Interviewer: The target is the DUF4219 domain-containing protein from Cajanus cajan: MEAETNFSQIFPPIFDGESYDPWAVRMEAYLEALDLWEVVEDDYDVSALPDNPTVVQIKIHKEKKIKKAKAKRCLFACVSQNIFTRIMTLKSAKTIWDYLKEEYAGDERI

The starting minibinder is: QSLRLKMFIAFVNGDFSSFSRYVTLALREAARNGEGGAAEVREILQTAPQFFSVFLLEALELLEDDDDDDSRRHR

Computed backbone of the complex, before any changes:
Amino acid sequence: MEAETNFSQIFPPIFDGESYDPWAVRMEAYLEALDLWEVVEDDYDVSALPDNPTVVQIKIHKEKKIKKAKAKRCLFACVSQNIFTRIMTLKSAKTIWDYLKEEYAGDERI
Amino acid sequence: QSLRLKMFIAFVNGDFSSFSRYVTLALREAARNGEGGAAEVREILQTAPQFFSVFLLEALELLEDDDDDDSRRHR
Repeated sequence: MEAETNFSQIFPPIFDGESYDPWAVRMEAYLEALDLWEVVEDDYDVSALPDNPTVVQIKIHKEKKIKKAKAKRCLFACVSQNIFTRIMTLKSAKTIWDYLKEEYAGDERI
Repeated sequence: QSLRLKMFIAFVNGDFSSFSRYVTLALREAARNGEGGAAEVREILQTAPQFFSVFLLEALELLEDDDDDDSRRHR
């Protein structure tokens, strides 16, 4: 199918504080291709396991926690150092995404 | 090039051992090449600490949080 380099070998777009809108469109597509955009968009809570969970329930719970951590790490890798210091204590990919949108998406209008 | 992608993948996957090894290899390769290698070494040294900081913060979070295996299995 792919005649060129597959997507796993493409670097993510890096946001340095400039041109938020183009970066955000590319970053969303990148996260979607990694199957991580759902976690950024919705930030679903990983519910506590029920009493006497099945092996499948335990596996799904762990996979959800891992996916949330991956999405957060991905966003940390996709910002400049100055921006990283502003977001490094935020606890979820959604919180990071919303912060970047609030801080950078509207500034160029003025 | 390939090492930078490997660093990124290892980081996103939370693989500290591989990430640390790839950072070391990337620094050695950049220092050896001389093709703008000084700038590449500088870039790596400026950005790698933020990635290591993430690993540390996550480790501290895991030690403080009561994740599902700790709360279910009690030790």

How does it sit?

Designer: On binder helix 1, R4 and L5 touch target F11, while F8 nestles against target P12, Y30 and A77. The binder's own F11 meets target R73, F76 and A77. V12 contacts target K70, C74 and R73, and N13 hydrogen-bonds to that K70.

On helix 3, Q50 hydrogen-bonds to target F76's backbone and touches target F84, F51 rests on target A77, and V54 lies against target F76 and F84. E58 and E61 form salt bridges with target R73 and K72, respectively. Every structure and binding verdict here comes from computation, not experiment.

Interviewer: That is our first reference, the design to beat. Is binder variant R4F/F11H/D68N a gain or a loss?

Designer: A large predicted loss. No reliable pose emerges. Histidine may be too polar for binder F11's pocket, but R4 also changes, so blame is uncertain.

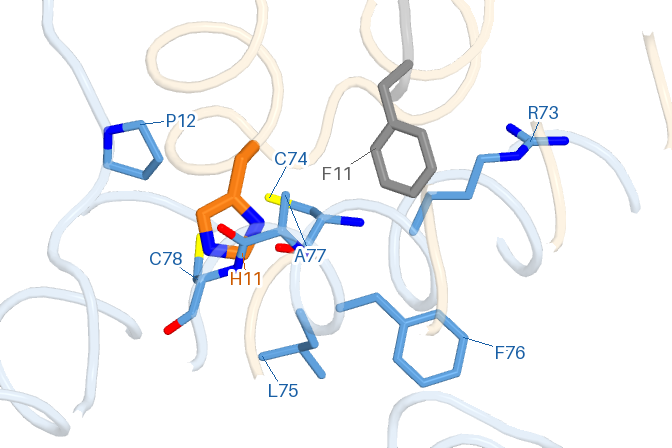
F11H is overlaid on the earlier pose near target R73, F76 and A77, with the old side chain gray, the new orange and target residues blue. Here and below, any dashes link polar atoms that lie close in one sampled model; the description keeps to bonds found in a majority of the models.

Interviewer: Tell me plainly whether F8A/E58L helps or harms.

Designer: It harms predicted binding badly, leaving the placement unresolved. Alanine removes a well-packed ring, and leucine cannot keep the salt bridge to target R73.

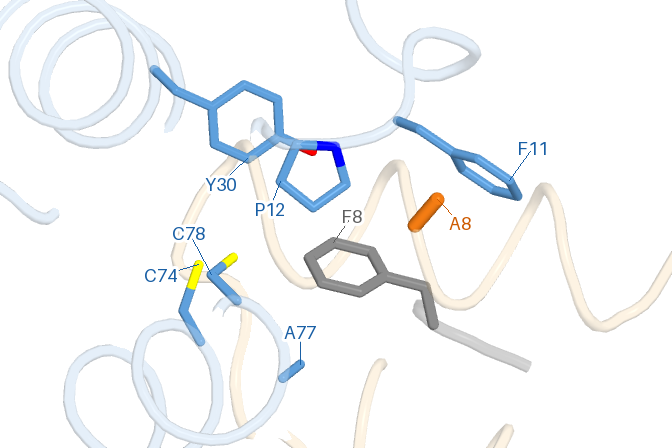
F8A is overlaid on the earlier pose near target P12, Y30 and A77.

Interviewer: Does F51Y/E58P/R72M make the binder stickier?

Designer: No, far less sticky in prediction, with no dependable pose. Proline removes the charge facing target R73 and may distort helix 3, though its effect isn't isolated.

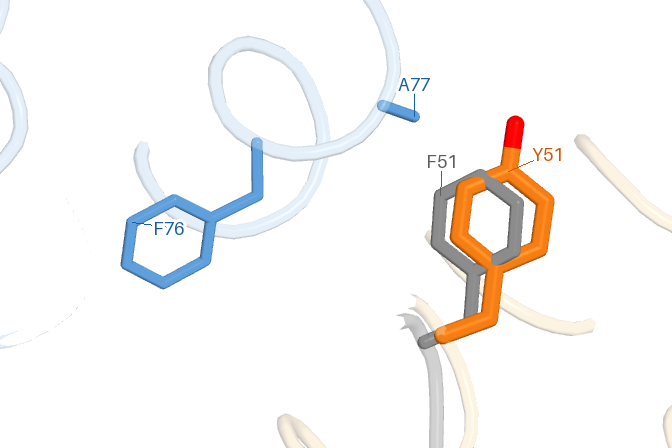
F51Y appears beside target F76 and A77.

Interviewer: What's the likely effect of R4H/V54I/D68L?

Designer: A predicted loss, with uncertain docking. Isoleucine might crowd target F76 and F84, or histidine might cover target F11 less well than arginine.

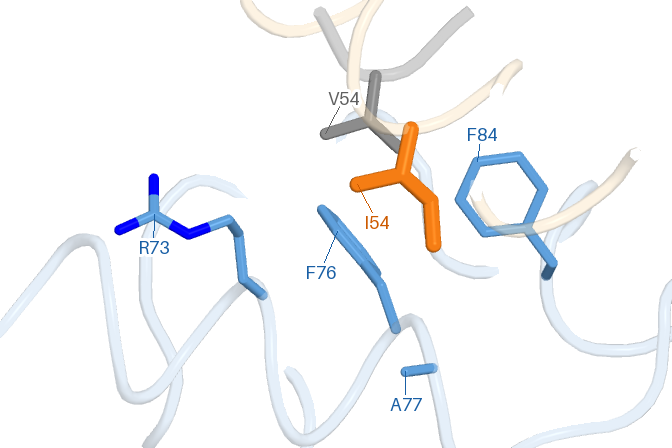
V54I appears beside target F76 and F84.

Interviewer: Suppose someone swaps in Q50R/F51Y/S53T. An upgrade?

Designer: Yes, a predicted upgrade, and the new reference. R50 keeps glutamine's contacts and adds a hydrogen bond to target V79's backbone, plausibly because arginine's long, hydrogen-donating side chain suits exposed carbonyls. Y51 still rests on target A77, and T53 reaches target F84, where serine had no steady contact. No replacement earns sole credit.

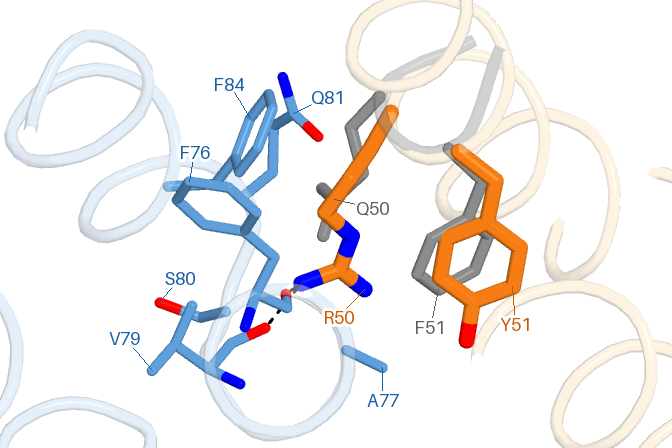
Q50R/F51Y appears with target F76, A77, V79 and F84.

Interviewer: Is L5Q/D69S a gain or a loss, in your view?

Designer: A computed gain, so both replacements carry forward. Q5 keeps the contact with target F11 and adds target I10, while position 69 stays unengaged. Binder F8 also reaches I10, and R50 hydrogen-bonds to target Q81, though binder F11 loses target A77. The interface may be settling differently.

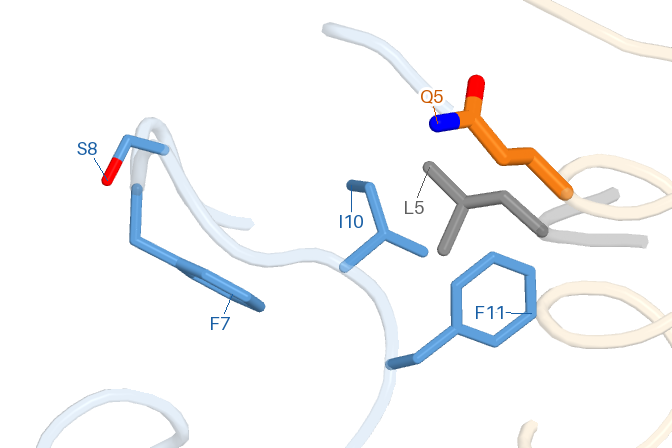
L5Q appears beside target I10 and F11.

Interviewer: Does F11M/R50E help or harm?

Designer: It harms modelled binding greatly, and no convincing pose remains. Glutamate cannot donate arginine's hydrogen bonds to the target backbone, and methionine removes the ring against target R73.

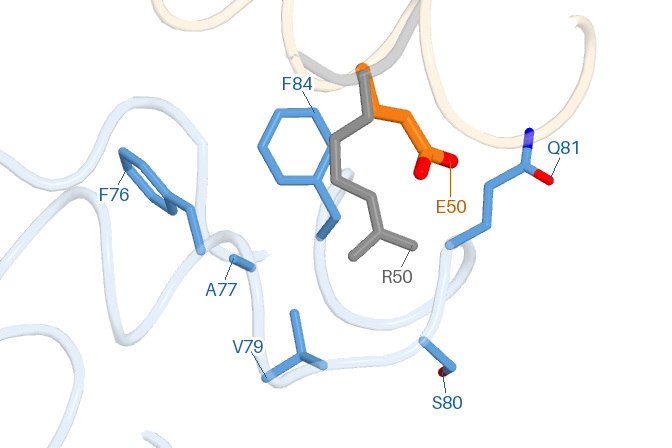
R50E appears with target F76, V79, Q81 and F84.

Interviewer: Is V12D/R50Q/E61K any stickier?

Designer: No, it is predicted to be far less sticky, without a settled pose. Aspartate puts charge into valine's packing site by target C74, and lysine would face the like-charged target K72. Reverting to Q50 presumably surrenders arginine's extra bonds too.

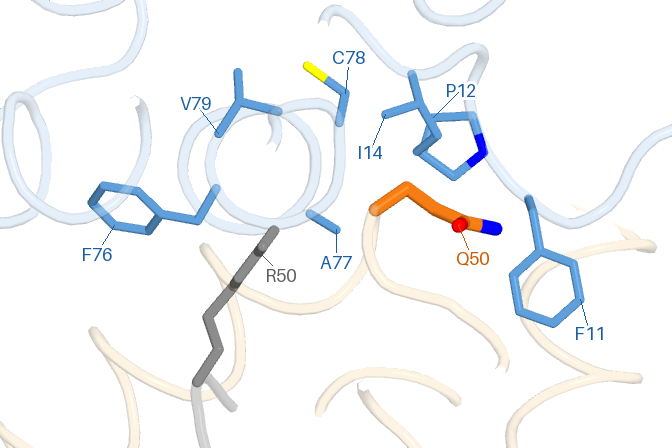
R50Q is overlaid on the earlier pose near target F76, A77 and V79.

Interviewer: What should we expect from F8R/F11D/E58F?

Designer: A large computed loss. The binder cannot be placed reliably. Packing rings give way to charges, and target R73 loses its acidic partner; any of these could be responsible.

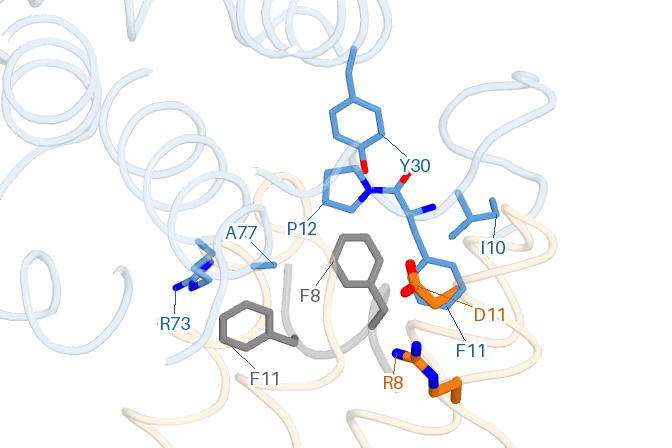
F8R/F11D is overlaid on the earlier pose near target P12, R73 and A77.

Interviewer: Would L3F/V41M/D65E be an upgrade?

Designer: Yes, a modelled upgrade, and it becomes the reference. None of these positions steadily touches the target before or after, so contacts don't explain this round.

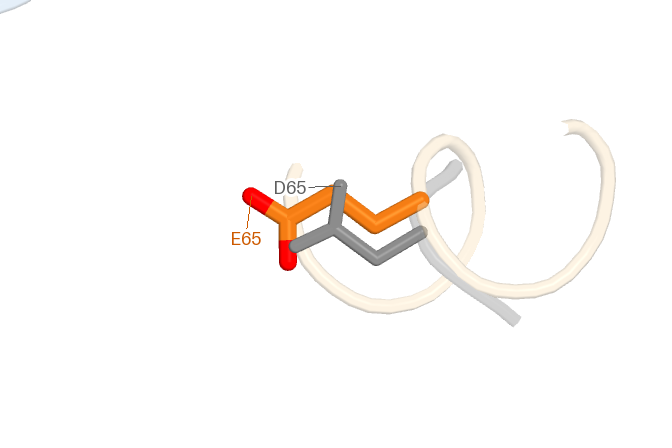
D65E appears with no target residue close enough to draw.

Interviewer: Would you call Y51D/L57M a gain or a loss?

Designer: A heavy predicted loss, with no trustworthy pose. In the reference, Y51 covers target A77 and L57 touches target M88. Aspartate seems poorly suited to that nonpolar surface, although methionine may contribute.

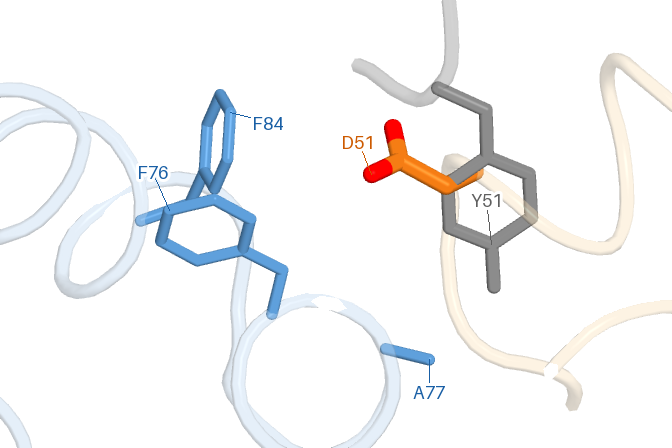
Y51D appears with target F76, A77 and F84.

Interviewer: Plainly, does Q5F/Y51M/L57V help or harm?

Designer: It sharply harms predicted binding. F5 still touches target I10 and F11, but M51 only grazes target A77, and V57 scarcely reaches target M88. Binder F11 regains A77 while F8 loses I10. Thinner packing along helix 3 is a plausible cause.

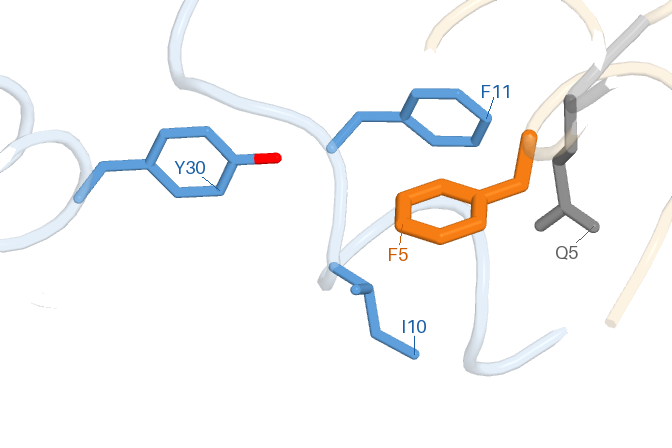
Q5F appears with target I10, F11 and Y30.

Interviewer: Does R4I/Y51W/E58Y make it stickier?

Designer: No, far less sticky as modelled, with its position unresolved. Tryptophan may be too bulky against target A77, tyrosine cannot form a salt bridge with target R73, and isoleucine has less reach toward target F11.

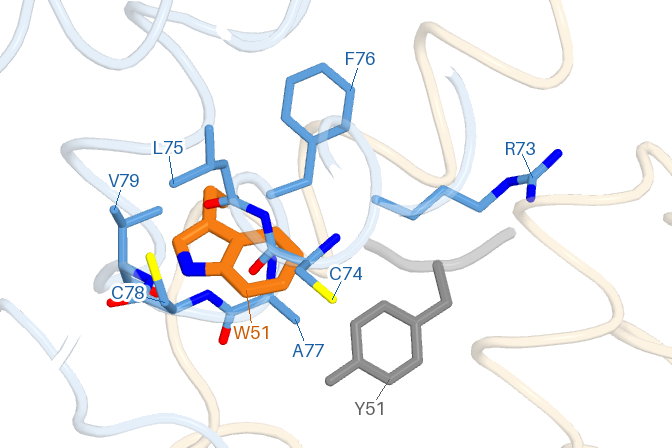
Y51W is overlaid on the earlier pose near target R73, F76 and A77.

Interviewer: What is R4E/L60R likely to do?

Designer: Weaken binding, by prediction. E4 only brushes target F11, where arginine packed. Position 60 remains unengaged, yet E61's salt bridge to target K72 disappears, perhaps because the neighboring arginine competes for that glutamate.

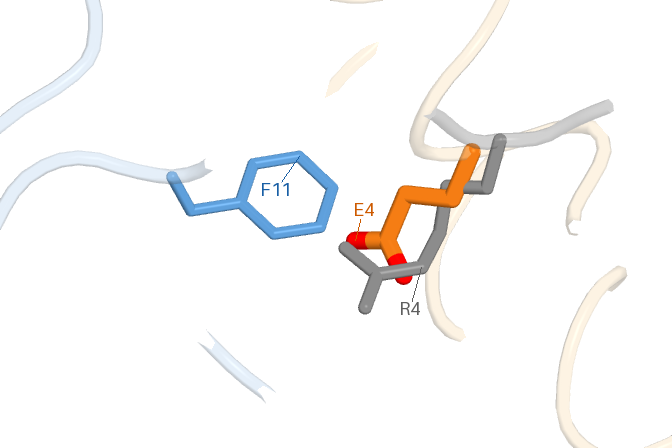
R4E appears beside target F11.

Interviewer: Suppose Q46M/T53D/L57E goes in. Is that an upgrade?

Designer: No, a steep predicted downgrade. Position 46 loses its faint touch on target Q81, and D53 and E57 let go of target F84 and M88, suggesting acids suit that greasy patch poorly. Binder F11 gains contacts, but R4, F8 and R50 each lose ground.

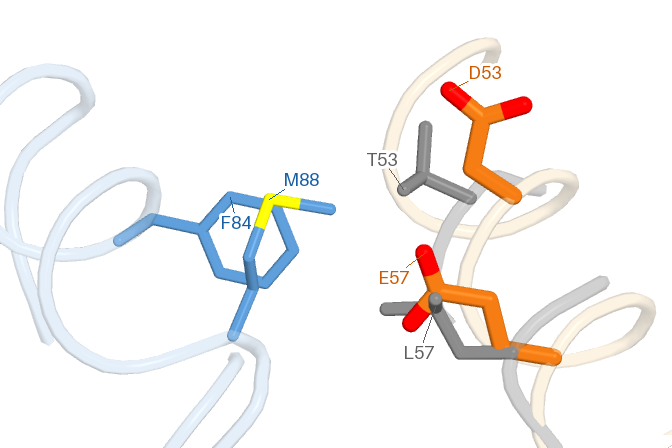
T53D/L57E appears with target F84 and M88.

Interviewer: Gain or loss for F8A/L57R/E61I?

Designer: A large loss in the predictions, with no credible pose. Alanine strips away the ring by target P12, arginine brings charge to target M88, and isoleucine cannot pair with target K72.

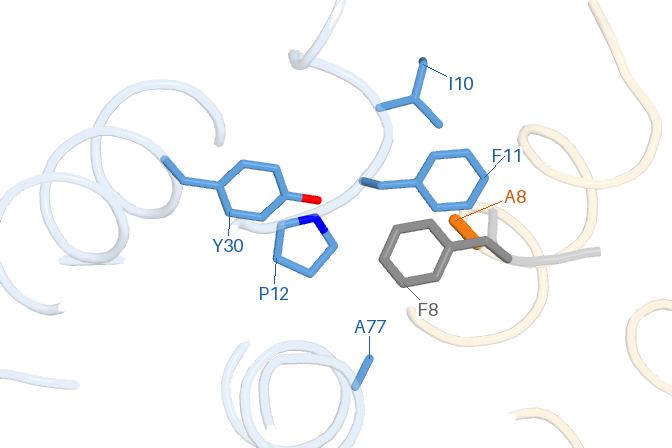
F8A is overlaid on the earlier pose near target I10, F11, P12 and A77.

Interviewer: Does Q5E/V54A/E61F help binding or harm it?

Designer: It harms computed binding severely. E5 and A54 keep their neighbors, while F61 trades the salt bridge to target K72 for packing against target T89 and K91. Binder E64 pairs with K91 and binder F11 gains target F76, but R50 loses its hydrogen bonds to target F76 and Q81. The new contacts apparently don't compensate.

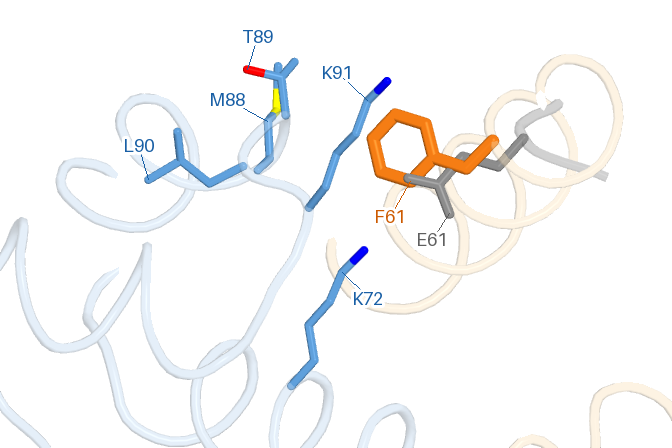
E61F appears with target K72, T89 and K91.

Interviewer: Is the binder stickier with Q5A/F8Y/E58P?

Designer: No, it is expected to be far less sticky, and no firm pose appears. Proline again threatens helix 3 and removes the pairing with target R73. Tyrosine's hydroxyl may fit F8's pocket poorly, and alanine offers target I10 less surface.

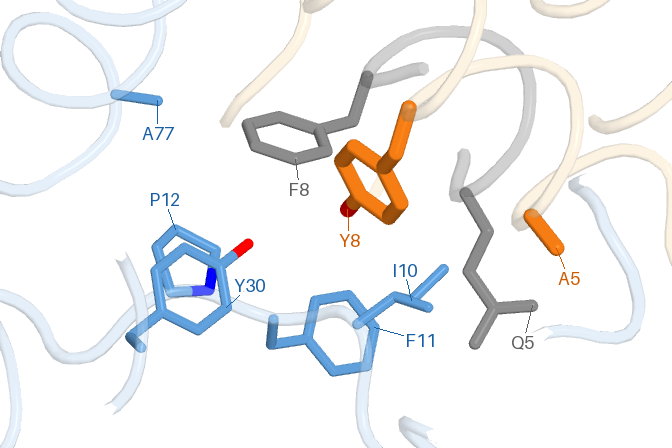
F8Y/Q5A appears with target I10, F11, P12 and A77.

Interviewer: Which design comes out best overall?

Designer: The one carrying L3F/L5Q/V41M/Q50R/F51Y/S53T/D65E/D69S, predicted to bind far better than the start, with a confidently modelled interface: QSFRQKMFIAFVNGDFSSFSRYVTLALREAARNGEGGAAEMREILQTAPRYFTVFLLEALELLEEDDDSDSRRHR

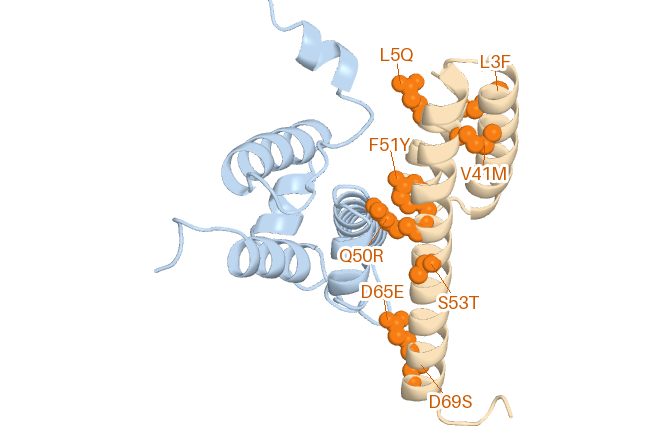
The final complex shows the target pale blue and the binder pale orange, with side chains differing from the start as orange spheres.

Interviewer: What does this target want from a binder?

Designer: On helix 1, the predictions favor phenylalanine at 8 against target I10, F11, P12 and A77, another at 11 against target R73, and nonpolar V12 by target C74. Binder R4 and Q5 cover the target loop around F11, while N13 hydrogen-bonds to target K70.

On helix 3, they favor arginine at 50, donating hydrogen bonds to the backbone of target F76 and V79. Uncharged Y51, T53, V54 and L57 cover target A77, F76, F84 and M88, and glutamates at 58 and 61 answer target R73 and K72.

They disfavor new charges in those packing sites, shrinking F8, giving up the salt bridges, and proline within helix 3. Because the replacements always come in groups, each preference remains an inference.